Client: The target is the single-stranded DNA-binding protein of Negativicoccus succinicivorans: MNEVTLVGAIDGEIKAFQGERSTKASFRLVTSRTFNGKEFSDRHNIVLWGDKAQAAADHLTAGDVVMVKGRIGTRKYTKKDGTDAYITEITAYGIYKEVVGTNTNRDEVKVKASGLLKVNDEDIPF

The starting nanobody, numbered sequentially rather than by an antibody scheme, is: EVQLQASGGGLVQAGGSLRLSCAASGSSIMEYTMAWYRQSPGKERELVAKSALGRTSYADSVKGRFTISNDAAKNTVDLQMNSLKPEDTAVYYCNARPLLNLSDRPPAYDVWGQGTQVTVSS

Backbone model:
Amino acid sequence: MNEVTLVGAIDGEIKAFQGERSTKASFRLVTSRTFNGKEFSDRHNIVLWGDKAQAAADHLTAGDVVMVKGRIGTRKYTKKDGTDAYITEITAYGIYKEVVGTNTNRDEVKVKASGLLKVNDEDIPF
Amino acid sequence: EVQLQASGGGLVQAGGSLRLSCAASGSSIMEYTMAWYRQSPGKERELVAKSALGRTSYADSVKGRFTISNDAAKNTVDLQMNSLKPEDTAVYYCNARPLLNLSDRPPAYDVWGQGTQVTVSS
Repeated sequence: MNEVTLVGAIDGEIKAFQGERSTKASFRLVTSRTFNGKEFSDRHNIVLWGDKAQAAADHLTAGDVVMVKGRIGTRKYTKKDGTDAYITEITAYGIYKEVVGTNTNRDEVKVKASGLLKVNDEDIPF
Repeated sequence: EVQLQASGGGLVQAGGSLRLSCAASGSSIMEYTMAWYRQSPGKERELVAKSALGRTSYADSVKGRFTISNDAAKNTVDLQMNSLKPEDTAVYYCNARPLLNLSDRPPAYDVWGQGTQVTVSS
């Protein structure tokens, strides 16, 4: 079992890369916790592939609060100076965002395959 | 797909407290904006409180007195109502509005629970 669920805010820009076989998107997600009256933050590297990466690039921006569902992994890579480093990444298979009534540019979200027809914000008083 | 059952209403004296509970089945509440609405006779249904993705908001008339809370493990959304006033008398409704899933989804609509009566006497 390798399942991660995170709720937090997008920190910084969403980076998108168009590869030969697939699109990749990545961003940082900041989660917060309180311990003994003190707030602590953790930063998470989120990676998406394919249609999910394109959807993230099209619909997400810095400061957005999202729920991410995915799997966690740590991989080794070689830096430009030849030294090894490790990166922990969450590969997302689901990203959820609240529908808000003030964003008319997002009233009609069409999703490939599943056919999300319309989200009408006049049905949401807040 | 999600089904909602509201409970916990009743008669209480002004200044008292009451806790409403909304039990969800069929889907996780974590995938929804969960909300409590209320309706008094002759008035339109109004938003009381909502909760989504760790964020909450309240109607001005209940701010500081009411607290919405989610329990993902029990799949319940509660409304703790303190310092109740006669003007809080209403039928209270639980509502679930799907979050936007950026991966893929069928169309989805709000789901409403049955109402539960809250009566606050002077």

Where does it sit?

Consultant: On target strands carrying Val65 to Lys69 and Tyr93 to Tyr96, the loop from Lys97 to Val99, and a helix running from Lys52 to His59. Every structure and binding outcome here is computed, with nothing measured.

Client: The first round changes the binder's CDR3 with D104S and R105W.

Consultant: The pair is predicted to be neutral. Neither position holds a steady target contact before or after, so the starting sequence remains the working design.

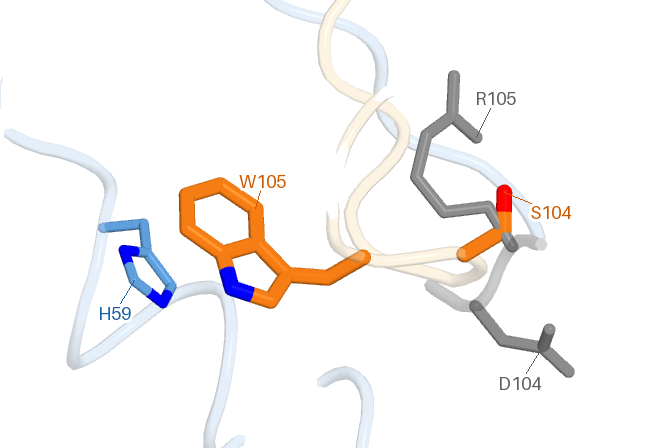
D104S and R105W near target His59, with the old binder laid onto the new pose; old side chains are gray, new ones orange and target residues blue. Dashes in these pictures mark polar contacts in a single prediction; only those that persist from model to model count as bonds in the text.

Client: What about R55W in CDR2 with R97K in CDR3?

Consultant: They are predicted to destabilize the complex and are dropped. Binder Arg55 lies against target Val65 and forms a salt bridge with target Glu98; tryptophan loses the bridge and only grazes the valine. Binder position 97 makes no steady contact either way, so the lost bridge is the likelier cause.

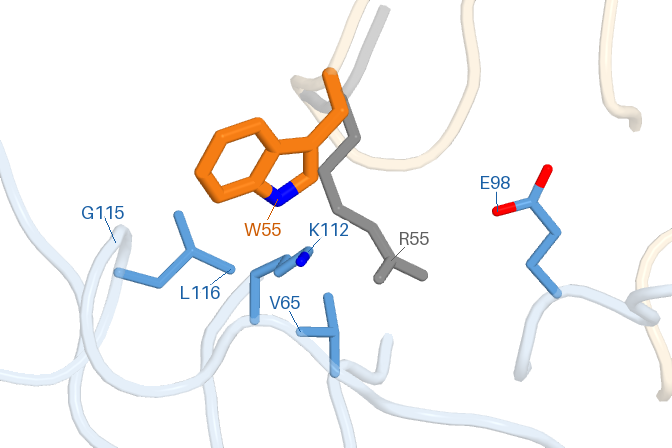
R55W with target Val65 and Glu98.

Client: And K50W in CDR2 with P107V in CDR3?

Consultant: That is predicted to be deleterious, so neither stays. Binder Lys50 also pairs with target Glu98, and tryptophan can rest against that acid but cannot balance its charge. This may be the cost, though binder Pro107's faint contact with target Leu116 goes too.

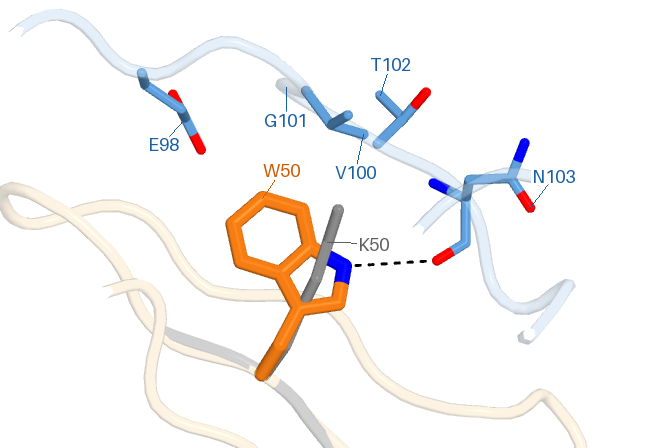
K50W near target Glu98 and Val100, with the old binder laid onto the new pose.

Client: Suppose CDR3 takes L99V and L102A.

Consultant: These are predicted to destabilize the complex severely, and are discarded. Binder Leu99 normally covers target Tyr96, Lys97 and Glu98, while binder Leu102 meets target Leu60 and Ile95. With both shortened, no reliable pose emerges, perhaps because too much hydrophobic contact is removed.

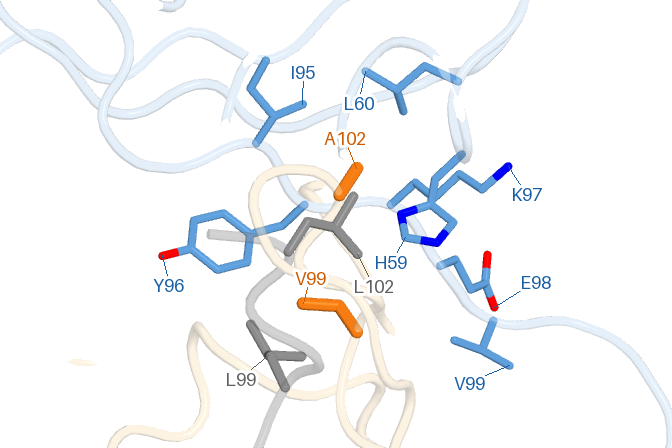
L99V and L102A with target Leu60 and Ile95 to Val99.

Client: What does L99F do alone?

Consultant: It is predicted to be deleterious, so leucine stays. Phenylalanine touches the same target residues, but the pose moves and binder Leu53 loses target Lys97, while new contacts appear at target Asp123 and Ile124. The rigid ring may fit less well than leucine.

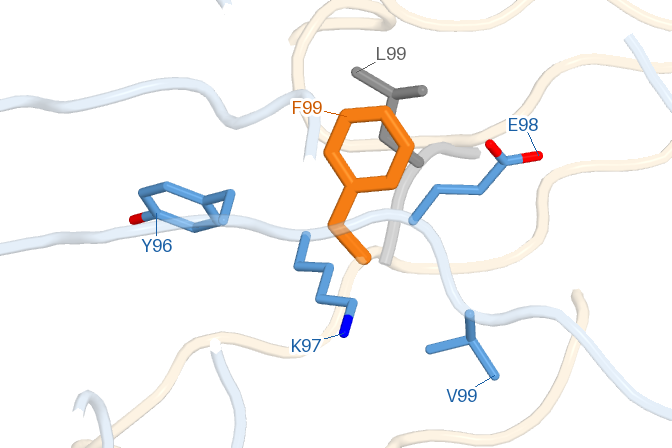
L99F with target Tyr96, Lys97 and Glu98.

Client: And R97K by itself?

Consultant: It is predicted to be neutral and is not kept. Neither side chain steadily reaches the target, which supports blaming R55W in the second round.

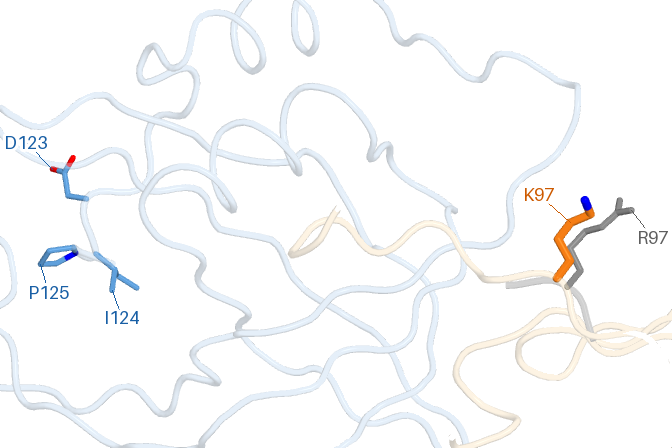
R97K near target Asp123, Ile124 and Pro125.

Client: How do L102Y and R105L fare?

Consultant: They are predicted to destabilize the complex, and the working design stands. Binder Tyr102 retains the backbone hydrogen bond with target Ile95 and adds contact with target Ala55 and His59, while binder position 105 stays unengaged. The contacts alone don't explain the decline.

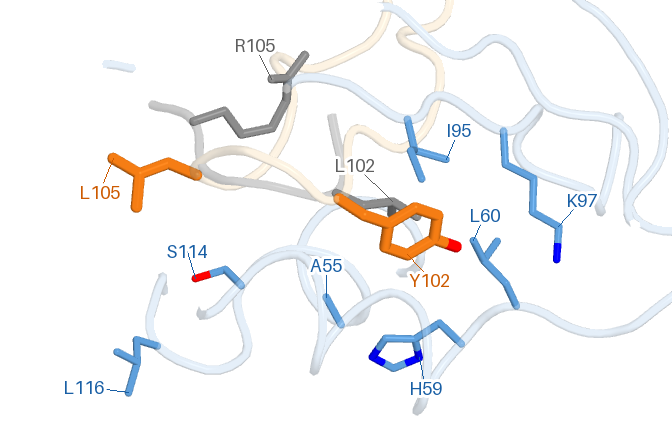
L102Y and R105L with target Ala55, His59, Leu60 and Ile95.

Client: What about R97M?

Consultant: The prediction is neutral, so it is left out. Methionine merely brushes target Arg106, where the binder's arginine had no stable partner.

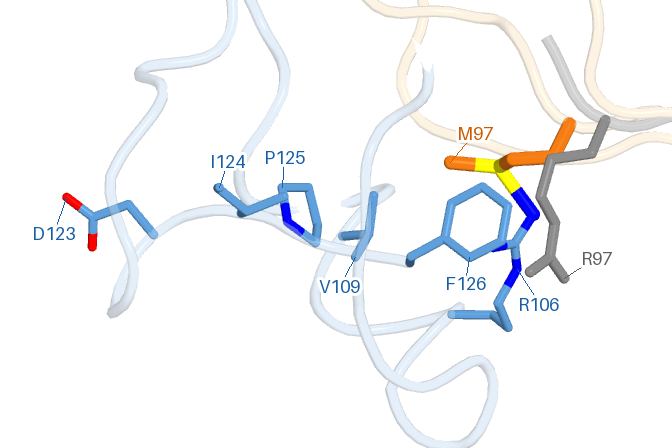
R97M near target Arg106 and Val109.

Client: And R97K combined with P107I?

Consultant: They are predicted to leave stability about unchanged, and neither is adopted. Binder Lys97 skims target Val99, and binder position 107 gives up its marginal touch on target Leu116.

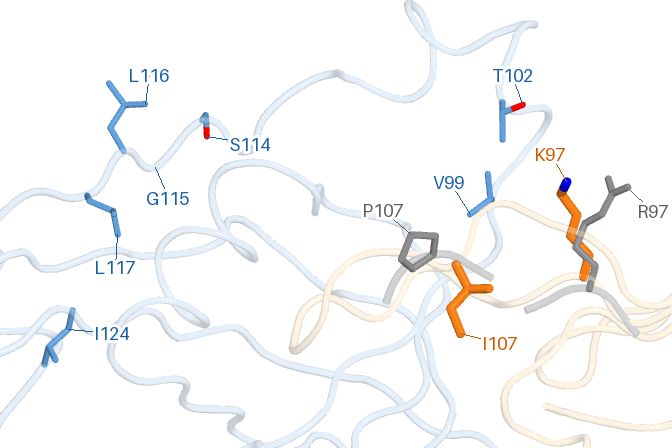
R97K and P107I near target Val99 and Leu116.

Client: What happens with P107R?

Consultant: It is predicted to be neutral and is set aside. Arginine finds no lasting partner, so the proline's contact with target Leu116 seems dispensable.

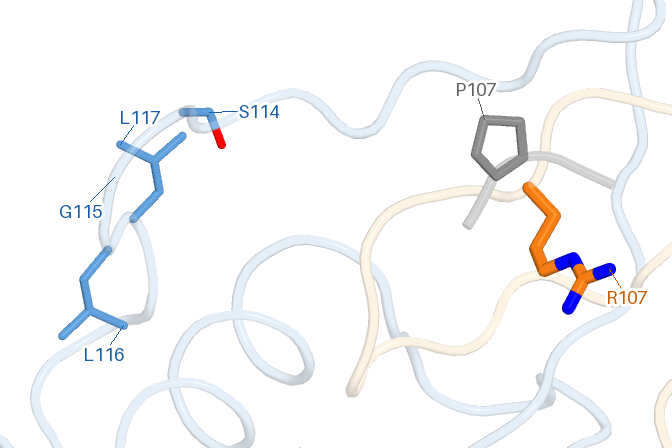
P107R near target Ser114 to Leu117.

Client: What about S103G in CDR3?

Consultant: It is predicted to stabilize the complex and enters the working design. Binder Ser103 lay against target Lys52 and hydrogen-bonded to the backbone of target Tyr93; glycine only grazes target Ala55. Its neighbors gain, however: binder Asn101 hydrogen-bonds to target Lys52 and the target Ile95 backbone, and the backbone of binder Leu102 also bonds to that lysine. Glycine's flexibility plausibly lets the loop settle differently.

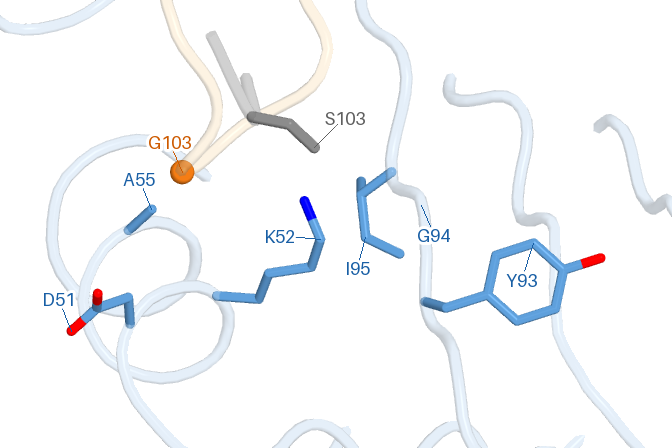
S103G with target Lys52, Ala55, Tyr93 and Ile95.

Client: On that background, L102F?

Consultant: It is predicted to be deleterious and is rejected. The ring adds contact with target Ala55, His59 and Lys97, but the new hydrogen bonds from binder positions 101 and 102 disappear. Taken with the tyrosine result, this suggests an aromatic is too bulky here.

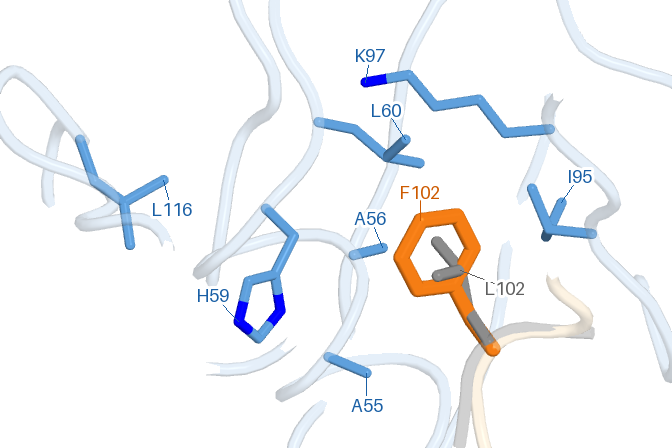
L102F with target Ala55, His59, Leu60, Ile95 and Lys97.

Client: And P98E in CDR3?

Consultant: That is predicted to be neutral, so the binder keeps Pro98. Both residues scarcely reach target Val99. Elsewhere, binder Leu102 gains target Lys97 while binder Met30 loses target Met67.

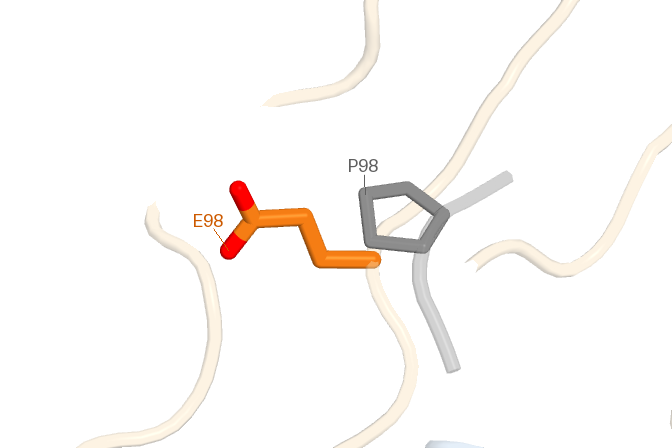
P98E, with no target residue close enough to be drawn.

Client: What about T33V in CDR1 with R97K?

Consultant: This pair is predicted to be neutral and is not carried forward. In the working design, binder Thr33 hydrogen-bonds to target Glu98, and valine substitutes simple packing, so that bond looks nonessential. Binder position 97 loses only a fleeting touch on target Gly101.

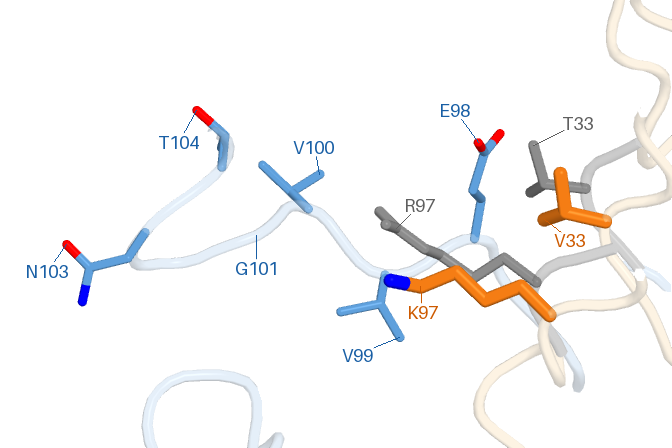
T33V and R97K near target Glu98, Val99 and Gly101.

Client: Suppose we take L99G with G103A.

Consultant: They are predicted to be strongly deleterious and are dropped. No dependable pose remains. Glycine strips away the side chain covering target Tyr96 to Glu98, and alanine may restrict the binder's loop, but the effects cannot be separated.

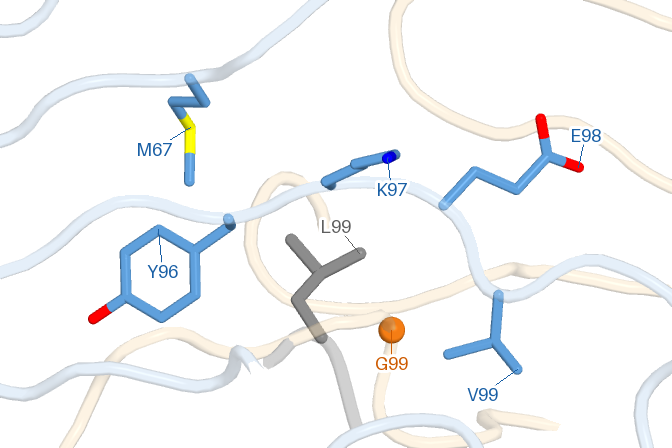
L99G with target Tyr96, Lys97 and Glu98.

Client: How about A52V in CDR2 with R97L?

Consultant: The pair is predicted to be beneficial, and both join the working design. Binder Val52 sits against target Glu98 as alanine did. Binder Leu97 now packs against target Val99, where arginine only skimmed target Gly101, though binder Leu99 loses target Glu98. A branched hydrophobe may suit that valine better than lysine or methionine does, but neither change is isolated.

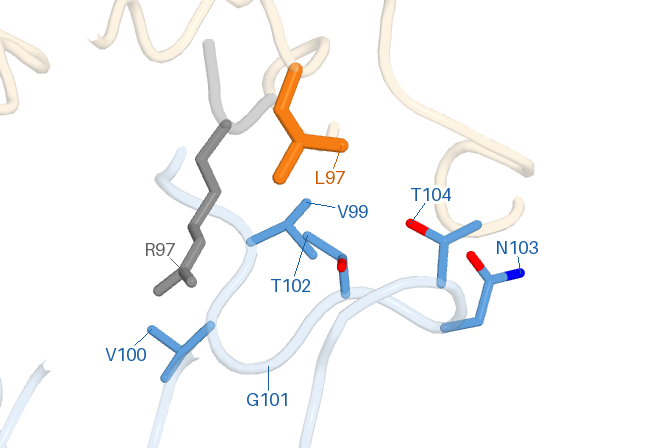
R97L with target Val99, Val100 and Gly101.

Client: And L53A with R55Y, both in CDR2?

Consultant: They are predicted to destabilize the complex, so both revert. Binder Leu53 spans target Val7, Val65, Val66 and Lys97, whereas alanine keeps only Val7. Binder Tyr55 retains target Val65 and adds target Val7 and Gly8. Arginine shows no salt bridge in this working design, so the lost leucine packing is a plausible cause.

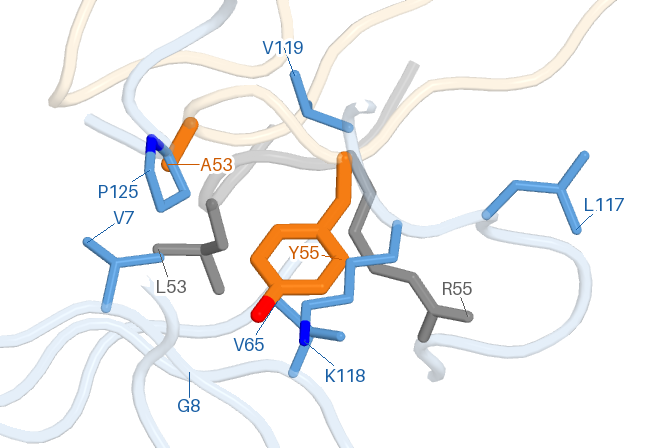
L53A and R55Y with target Val7, Gly8 and Val65.

Client: What about E31F in CDR1 with L102T?

Consultant: Together they are predicted to stabilize the complex, and both are kept. Binder Glu31 trades its salt bridge with target Lys69 for a ring lying across target Met67, Lys69 and Tyr96. Binder Thr102 gives up packing on target Ile95 and Lys97 and the bond to target Lys52, but keeps target Ala55 and Leu60 and gains target His59. It also preserves the backbone pairing with target Ile95 and adds a side-chain hydrogen bond to that backbone. Either change could supply the gain.

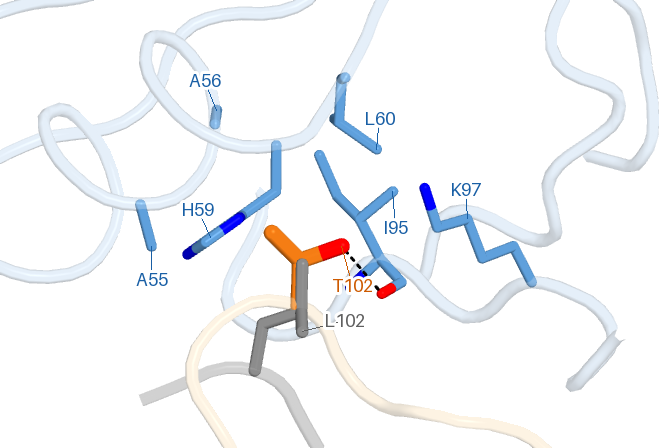
L102T with target Ala55, His59, Leu60 and Ile95.

Client: Which design is best overall?

Consultant: The one carrying E31F, A52V, R97L, L102T and S103G, predicted to form a far more stable complex than the start, with a confidently modelled interface: EVQLQASGGGLVQAGGSLRLSCAASGSSIMFYTMAWYRQSPGKERELVAKSVLGRTSYADSVKGRFTISNDAAKNTVDLQMNSLKPEDTAVYYCNALPLLNTGDRPPAYDVWGQGTQVTVSS

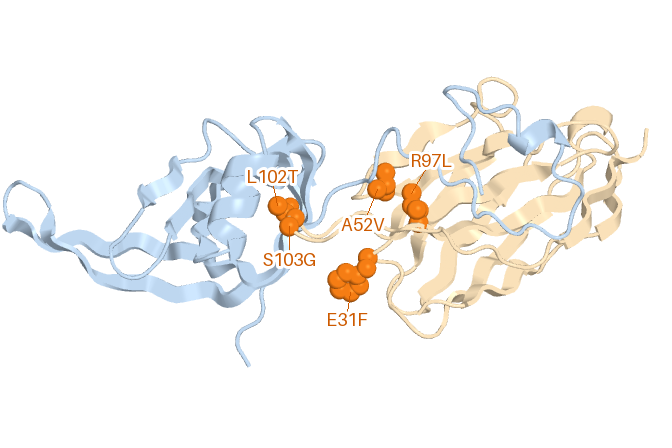
The final complex, target pale blue and binder pale orange, with side chains that differ from the start as orange spheres.

Client: So what does this target want from a binder?

Consultant: The predictions favor a CDR3 that pairs backbone to backbone, binder Leu100 with target Lys97 and binder position 102 with target Ile95. They favor leucine at binder position 99 over target Tyr96 and Lys97, a modest side chain such as threonine at 102, and glycine at 103.

Around that, with less certainty because the changes came in pairs, they favor binder Lys50 and Arg55 beside target Glu98, and hydrophobic cover: binder Phe31 on target Met67 and Tyr96, binder Val52 against target Glu98, binder Leu53 on target Val65 and Val66, and binder Leu97 on target Val99. They disfavor aromatics at binder positions 99 and 102, and probably tryptophan at 50 or 55 and shrinking Leu53 or Leu99. The changes tried at binder positions 98, 104, 105 and 107 show no predicted benefit.